Fitting an antibody to LSm3, one side chain at a time

Near the C-terminus of U6 snRNA-associated Sm-like protein LSm3, an arginine stands out in a tail of prolines, leucine, valine and glycine. In the starting complex, both chains of an antibody Fv close around it, offering aromatic rings to lie against and an aspartate to pair with its charge.

The target sequence: QQQTTNTVEEPLDLIRLSLDERIYVKMRNDRELRGRLHAYDQHLNMILGDVEETVTTIEIDEETYEEIYKSTKRNIPMLFVRGDGVVLVAPPLRVG

The starting antibody: VH: EVQLVESGGGLVQPGGSLRLSCAASGFTSKFGAMNWVRQAPGKGLEWVGQIRLSLIIITTHYAESVKGRFTISRDDSKNSLYLQMNSLKTEDTAVYYCARESTEAEVDGFYWGQGTTVTVSS VL: DIVMTQTPLSLSVTPGQPASISCKSSQSVVDFYGFTFLNWVLQKPGQSPQRLIYEVSRRDSGVPDRFSGSGSGTDFTLKISRVEAEDVGVYYCMQDYGPITFGQGTKLEIK

A model of the two together, with the target as the first chain:
Amino acid sequence: QQQTTNTVEEPLDLIRLSLDERIYVKMRNDRELRGRLHAYDQHLNMILGDVEETVTTIEIDEETYEEIYKSTKRNIPMLFVRGDGVVLVAPPLRVG
Amino acid sequence: EVQLVESGGGLVQPGGSLRLSCAASGFTSKFGAMNWVRQAPGKGLEWVGQIRLSLIIITTHYAESVKGRFTISRDDSKNSLYLQMNSLKTEDTAVYYCARESTEAEVDGFYWGQGTTVTVSS
Amino acid sequence: DIVMTQTPLSLSVTPGQPASISCKSSQSVVDFYGFTFLNWVLQKPGQSPQRLIYEVSRRDSGVPDRFSGSGSGTDFTLKISRVEAEDVGVYYCMQDYGPITFGQGTKLEIK
Repeated sequence: QQQTTNTVEEPLDLIRLSLDERIYVKMRNDRELRGRLHAYDQHLNMILGDVEETVTTIEIDEETYEEIYKSTKRNIPMLFVRGDGVVLVAPPLRVG
Repeated sequence: EVQLVESGGGLVQPGGSLRLSCAASGFTSKFGAMNWVRQAPGKGLEWVGQIRLSLIIITTHYAESVKGRFTISRDDSKNSLYLQMNSLKTEDTAVYYCARESTEAEVDGFYWGQGTTVTVSS
Repeated sequence: DIVMTQTPLSLSVTPGQPASISCKSSQSVVDFYGFTFLNWVLQKPGQSPQRLIYEVSRRDSGVPDRFSGSGSGTDFTLKISRVEAEDVGVYYCMQDYGPITFGQGTKLEIK
């Protein structure tokens, strides 16, 4: 059951409505961030708090020549993100 | 200070109706889920339903056991959450809690009220 | 519905000793973007429930650091490094990826 009570008039309204919420940010490199949006500007420079950073690297198995994807995670209390590195910003997605 | 206070519980006969209220204070954001959770005597926690305001969408969801009989609503002008219970059954006897998530930095958390007791018996 | 299964259902611990509670979900509680919707809730005797842990391992404000959560996918664990008398109560894992469901609860007692 669904009702729509908010209006999105500009693309940045989606970011404005995410203030103080946890969001997903995909960076141009193989870096993904999950954190609380504390601040942003019109260039998508962002300040994120309580961040979980996931960095994915590719290694080649010397025996099979197959690509092996490895991910490492770390927690960052506060992070400044330059907007020119941002590819995607999304809120958490629930199915219920 | 964040606070949730349930009210409206009582004794009611099977087939009757009751309306529970949850008064909220200390929250400034409208976003997040507002839930009803119940606990039958001596039993564990059972989710009843929720109303969620995310980005641009308001949704409601209900446990199968109450669907069609219970309705959740909210009144933001009064900072209140409501549970309308119709066609009550003896198995609806429980303590009913409201529970609300806040994602605001200073009051981030998942908050519960003290509960209100509903007894459905002849 | 996503079924949450806890083990053990009862736990008796000497003060100062560690405790561990397992929770398994019947399906993944991880969304497309990698957020994991797994929580731990404590209900102390005579009290309303309170959330301790969200997003698997993140402690709510005021929760002592002796509580820690871990896990991924469908397998999750709550650990208490040194059990204290105030930790007595029933612990529930809870998922909020879909319609909320709770585990059966694990009753923690001091022996």

None of these antibodies has been made or assayed, so the structures and binding effects are all predictions. HC and LC mark the antibody's heavy and light chains, each numbered sequentially. Every trial makes one mutation in the incumbent, the best design so far, and only a mutation that ranks better is carried forward.

Q: What does proline in place of HC Thr103 do? This CDR-H3 threonine rests against target Glu21 and hydrogen bonds to it.

A: Predicted binding is about the same, and the threonine stays. Proline keeps the contact with Glu21 but cannot donate a hydrogen bond, which suggests that this bond adds little.

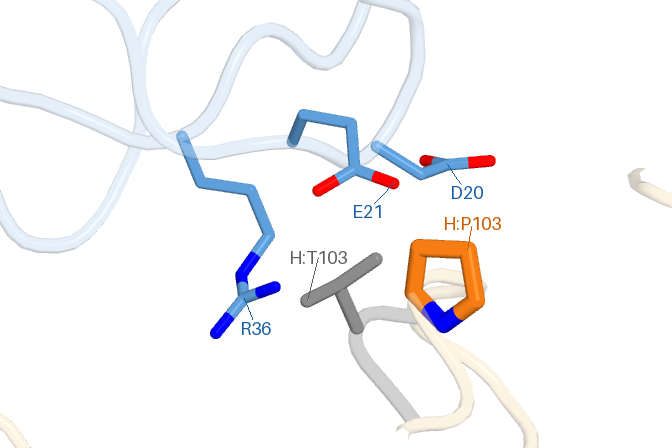
Proline (orange) in place of HC Thr103 (gray), with target Asp20, Glu21 and Arg36 in blue. In every panel, a dashed line is a polar contact in that particular model; only those that persist from model to model count as bonds in the text.

Q: How does glutamate in place of LC Tyr97 fare? The tyrosine, in CDR-L3, lies along target Arg94, the arginine of the tail, and Val95, with a backbone-to-backbone hydrogen bond to the valine.

A: It ranks far worse, and the complex can no longer be modelled with confidence. An acid beside an arginine looks attractive, but charge probably cannot replace the broad surface of the ring.

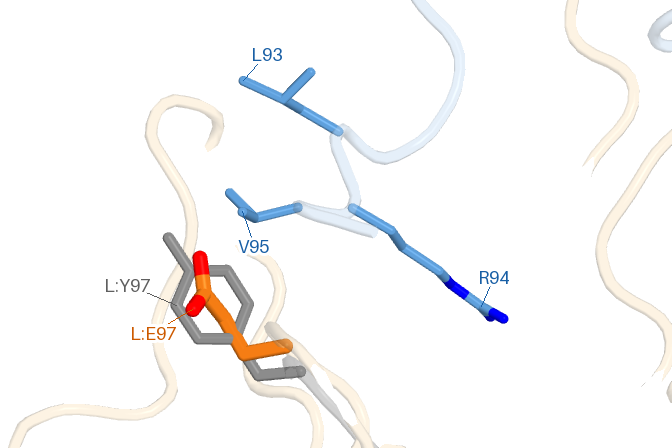
Glutamate in place of LC Tyr97, beside target Leu93, Arg94 and Val95.

Q: What about arginine in place of LC Gly98? This CDR-L3 glycine only grazes Val95 and Gly96 at the end of the target.

A: The mutation is expected to hurt. No reliable binding geometry emerges, so the cause is uncertain. The loop may need glycine's flexibility, or it may lack room for a long, charged side chain.

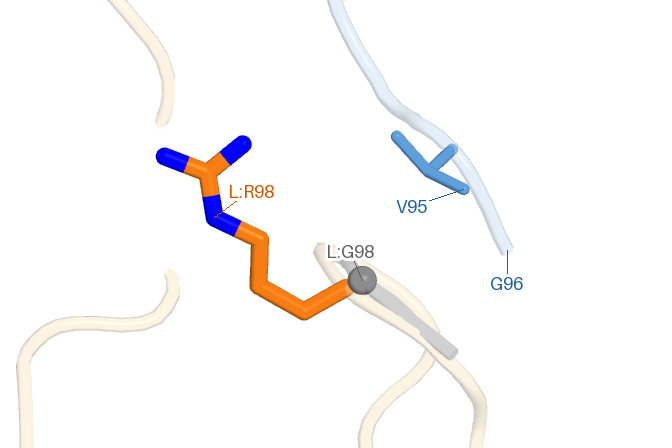
Arginine in place of LC Gly98, with target Val95 and Gly96.

Q: What happens with leucine in place of HC Asp108? The aspartate, in CDR-H3, forms a salt bridge with Arg36 on a target strand.

A: The variant is predicted to bind better and becomes the incumbent. Leucine gives up the salt bridge and makes no lasting contact with the target, so the contacts do not explain the gain. An effect on the loop's own shape is one possibility.

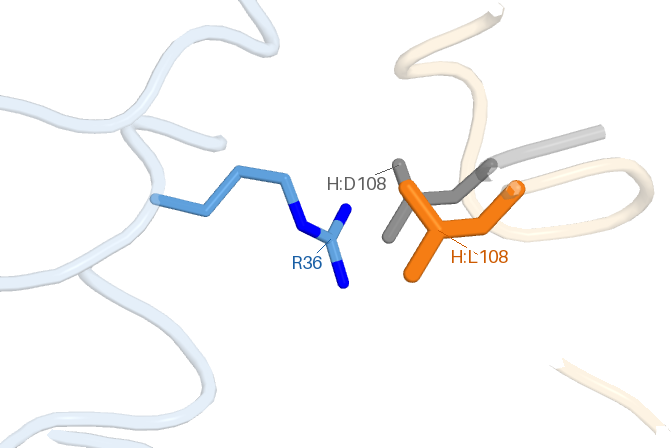
Leucine in place of HC Asp108, shown with target Arg36.

Q: How does isoleucine in place of LC Glu55 compare? This CDR-L2 glutamate sits against target Arg22, also on a strand, and forms a salt bridge with it.

A: Isoleucine is expected to reduce affinity sharply, and it leaves the antibody's placement uncertain. Arg22 presumably needs its acidic partner, particularly with the positive LC Arg58 close by. Salt bridges that look alike in a model can differ greatly in value.

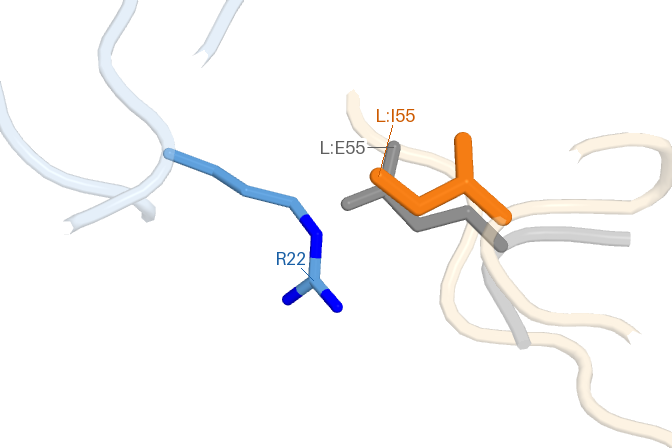
Isoleucine in place of LC Glu55, next to target Arg22.

Q: What is the effect of arginine in place of LC Phe35? From CDR-L1, the phenylalanine touches Arg22, Ile23, Tyr24 and Arg34 on the target's strands and Pro92 in its tail.

A: This design is predicted to bind far worse, with no trustworthy model of the bound state. The likely trouble is that the mutation both removes a well-surrounded ring and brings a positive charge close to target arginines.

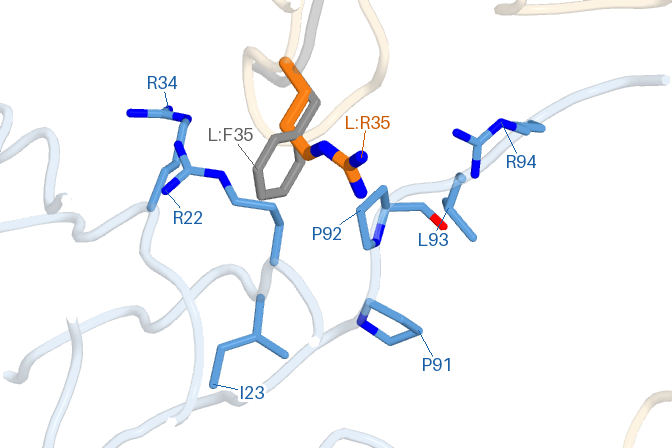
Arginine in place of LC Phe35, overlaid on the incumbent's pose, among target residues including Arg22, Ile23, Arg34 and Pro92.

Q: And tyrosine in place of LC Phe37? This CDR-L1 ring lies against Pro92, Leu93 and Arg94 of the target's tail.

A: Tyrosine ranks far worse, and no convincing complex is predicted. Only a hydroxyl has been added, so the site may be too snug for it, or may bury it without a hydrogen-bonding partner.

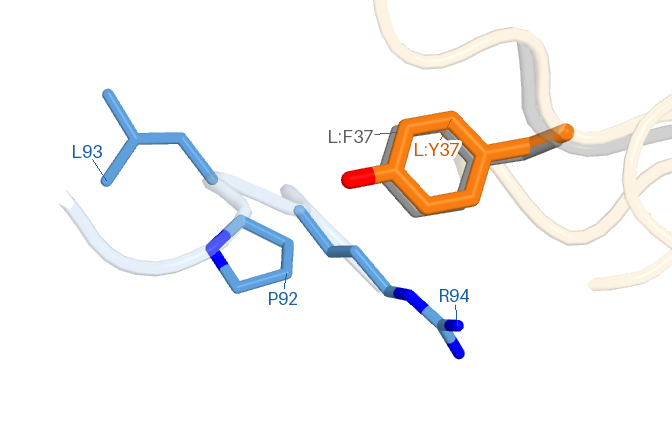
Tyrosine in place of LC Phe37, with target Pro92, Leu93 and Arg94.

Q: Where does histidine in place of LC Arg58 rank? The CDR-L2 arginine leans on target Arg22, putting like charges close together.

A: It ranks worse. Histidine makes only glancing contact with Arg22. The longer side chain's packing seems to be worth more than the repulsion costs, perhaps because LC Glu55 offsets the charge.

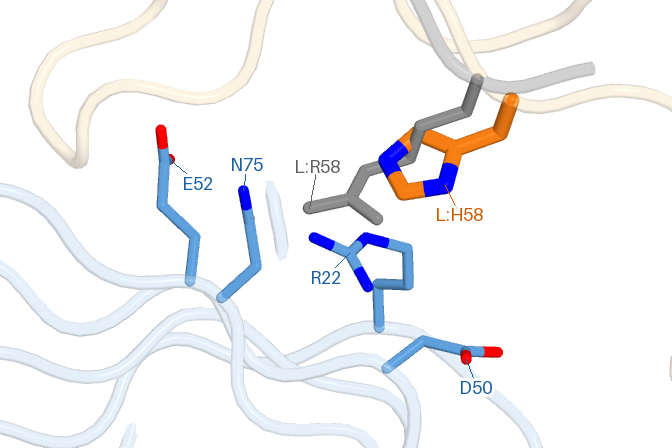
Histidine in place of LC Arg58, with target Arg22, Asp50, Glu52 and Asn75.

Q: What comes of methionine in place of LC Tyr33? This CDR-L1 tyrosine contacts target Tyr24, Ala90 and Leu93, while its backbone hydrogen bonds to target Arg34.

A: The mutation is predicted to diminish binding greatly, and the model settles on no clear arrangement. Methionine is hydrophobic, but its flexible chain is probably a poor substitute for a flat ring spanning strand and tail.

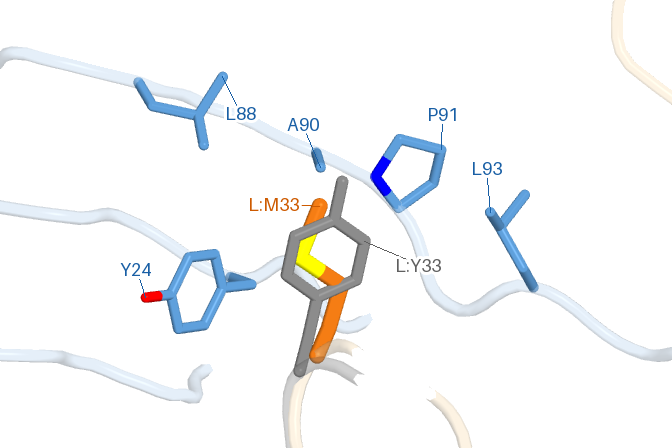
Methionine in place of LC Tyr33, near target Tyr24, Ala90 and Leu93.

Q: What about glycine in place of LC Tyr33, the same residue that meets target Tyr24, Ala90 and Leu93?

A: Glycine is also predicted to bind far worse, again without a dependable pose. Both replacements could in principle keep the backbone bond to target Arg34, so the tyrosine side chain appears to be what matters.

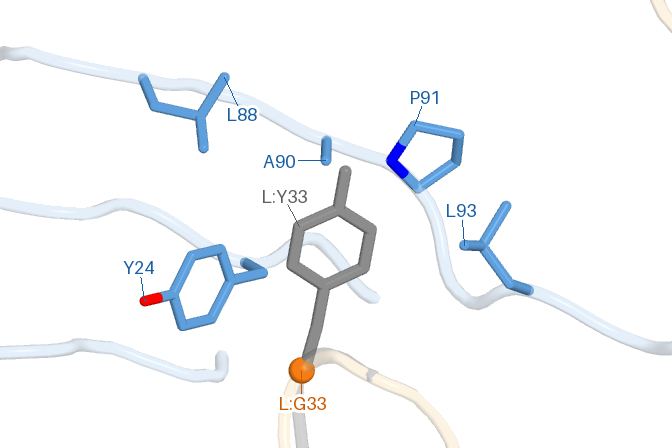
Glycine in place of LC Tyr33, overlaid on the incumbent's pose, near target Tyr24, Ala90 and Leu93.

Q: What does lysine in place of HC Phe31 do? The phenylalanine, in CDR-H1, rests on Leu17 in the target's helix.

A: Lysine is expected to enhance affinity, and it joins HC Leu108 in the incumbent. It hydrogen bonds to the backbone of target Leu17 and Leu19 and lies against Glu21, forming a salt bridge. Carbonyls left exposed where a helix ends are good partners for an amino group, which may explain the preference.

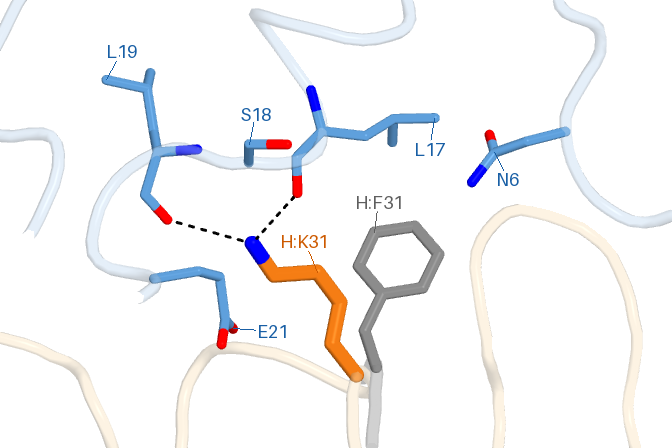
Lysine in place of HC Phe31, with target Asn6, Leu17, Ser18, Leu19 and Glu21.

Q: How does arginine in place of HC Ala105 fare? This CDR-H3 alanine has no consistent contact with the target.

A: The ranking is essentially unchanged, so alanine remains. Arginine just brushes target Asp20, apparently too lightly to matter.

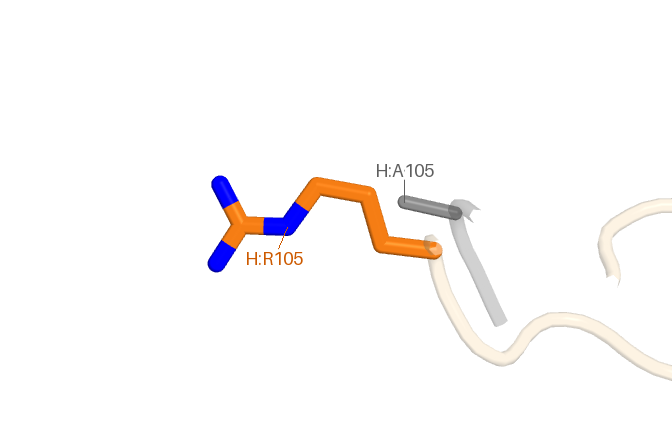
Arginine in place of HC Ala105, with no target residue near enough to be drawn.

Q: What happens with threonine in place of LC Asp31? The CDR-L1 aspartate touches target Leu93 and hydrogen bonds to its backbone.

A: The mutation is expected to hurt badly. Threonine contacts target Pro92 and Leu93, but the hydrogen bond moves to the backbone of Pro92. Meanwhile, HC Arg52 and LC Tyr97 lose their packing against target Arg94. The aspartate may therefore help position the tail for other residues to grip.

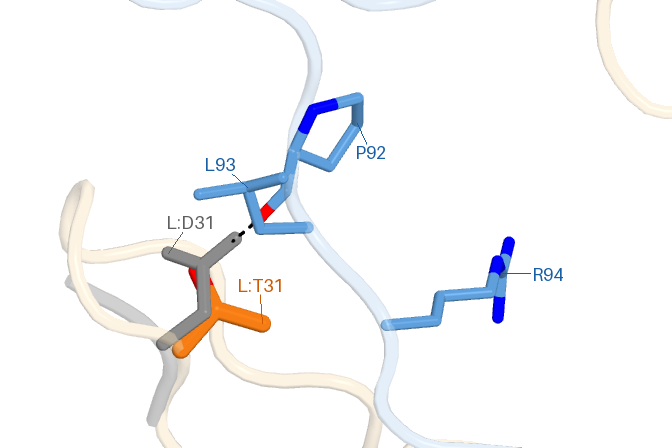
Threonine in place of LC Asp31, beside target Pro92, Leu93 and Arg94.

Q: How does isoleucine in place of LC Phe32 compare? This CDR-L1 phenylalanine hardly reaches target Leu93.

A: Isoleucine is predicted to boost binding and is carried forward in the incumbent. It nestles against Leu93, suggesting that a compact, branched side chain fits this hydrophobic spot better than the larger ring.

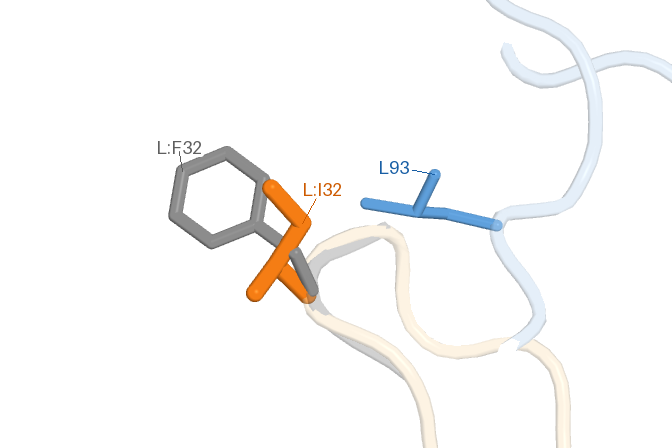
Isoleucine in place of LC Phe32, with target Leu93.

Q: What is the effect of tyrosine in place of HC Lys31? In the incumbent's model, the lysine still hydrogen bonds to the backbone of target Leu17 and Leu19, though its salt bridge no longer appears.

A: Tyrosine ranks worse, and lysine stays. The new residue lies on Leu17 and bonds to the backbone of target Asn6. Elsewhere, HC Leu55 gains contact with target Val8, while HC Thr103 loses a bond to the backbone of target Asp20. With both aromatic residues ranking below lysine, its backbone bonds look more valuable than a ring on Leu17.

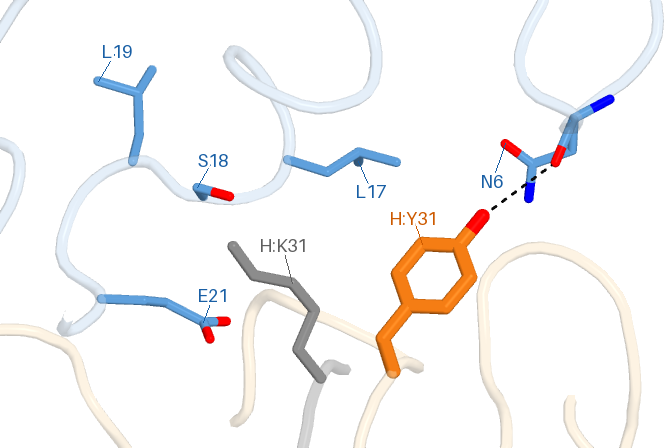
Tyrosine in place of HC Lys31, with target Asn6, Leu17, Ser18, Leu19 and Glu21.

Q: What does arginine in place of HC Ala105 do now that the incumbent carries LC Ile32? The alanine still has no regular partner on the target.

A: Predicted binding is again about the same, and alanine is kept. This time arginine forms a salt bridge with target Asp20 and lies against His38, bonding to its backbone. HC Ile56 and HC Ile58 also pick up target Val8 and Gln3, respectively. The contacts do not explain the tie, though the cost of ordering and desolvating arginine could cancel their benefit.

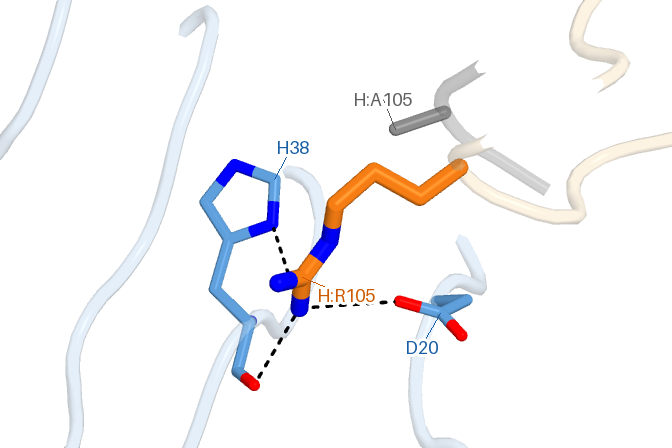
Arginine in place of HC Ala105, with target Asp20 and His38.

Q: What about glutamate in place of LC Asp31, which sits against target Leu93 and bonds to its backbone?

A: Glutamate is expected to reduce affinity, so aspartate stays. It keeps the bond and the packing at Leu93 and also touches target Pro92, leaving no lost contact to blame. Together with the larger predicted penalty for threonine, this suggests that both the carboxylate and its short reach matter.

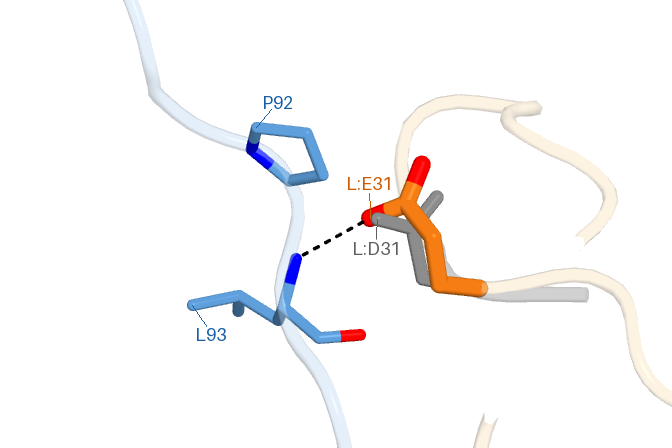
Glutamate in place of LC Asp31, beside target Pro92 and Leu93.

The best design of the series has leucine in place of HC Asp108, lysine in place of HC Phe31 and isoleucine in place of LC Phe32. It ranks far better than the starting antibody, and its interface is predicted with confidence.

Its sequence: VH: EVQLVESGGGLVQPGGSLRLSCAASGFTSKKGAMNWVRQAPGKGLEWVGQIRLSLIIITTHYAESVKGRFTISRDDSKNSLYLQMNSLKTEDTAVYYCARESTEAEVLGFYWGQGTTVTVSS VL: DIVMTQTPLSLSVTPGQPASISCKSSQSVVDIYGFTFLNWVLQKPGQSPQRLIYEVSRRDSGVPDRFSGSGSGTDFTLKISRVEAEDVGVYYCMQDYGPITFGQGTKLEIK

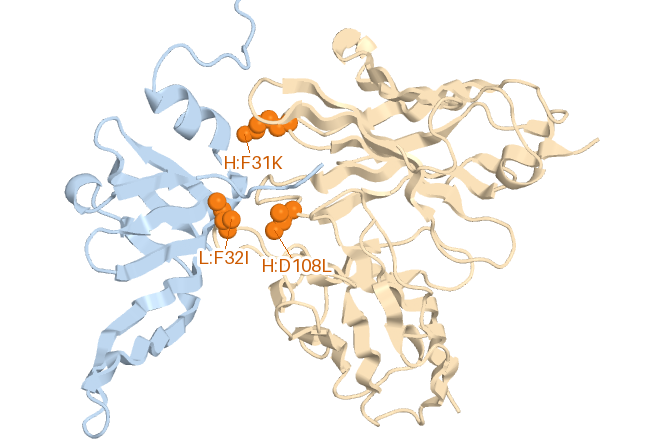
The whole final complex, with LSm3 in pale blue, the antibody in pale orange and the side chains that differ from the start as orange spheres.

The predictions favor a binder that holds LSm3's tail and neighboring strands with aromatic side chains: tyrosine at LC 33 and LC 97, and phenylalanine at LC 35 and LC 37. Around target Leu93, they prefer a short aspartate at LC 31 for the backbone and isoleucine at LC 32 for packing. Target Arg22 is best served by glutamate at LC 55, with the long LC Arg58 alongside. Target Arg94 pairs with LC Asp96, although no trial varies that position.

On the heavy chain, the predictions favor lysine at HC 31, donating hydrogen bonds to the backbone at the end of the target's helix. They also prefer leucine to aspartate at HC 108, for reasons that remain unclear. HC 103 tolerates proline and HC 105 tolerates arginine, without gain.

The mutations they count against include replacing those key light-chain rings with charged, flexible or tiny residues, and even adding a hydroxyl to LC Phe37. Also best avoided are removing the acid that faces target Arg22, shortening LC Arg58, changing the charge or reach of LC Asp31, and putting arginine at LC 98 or an aromatic ring at HC 31.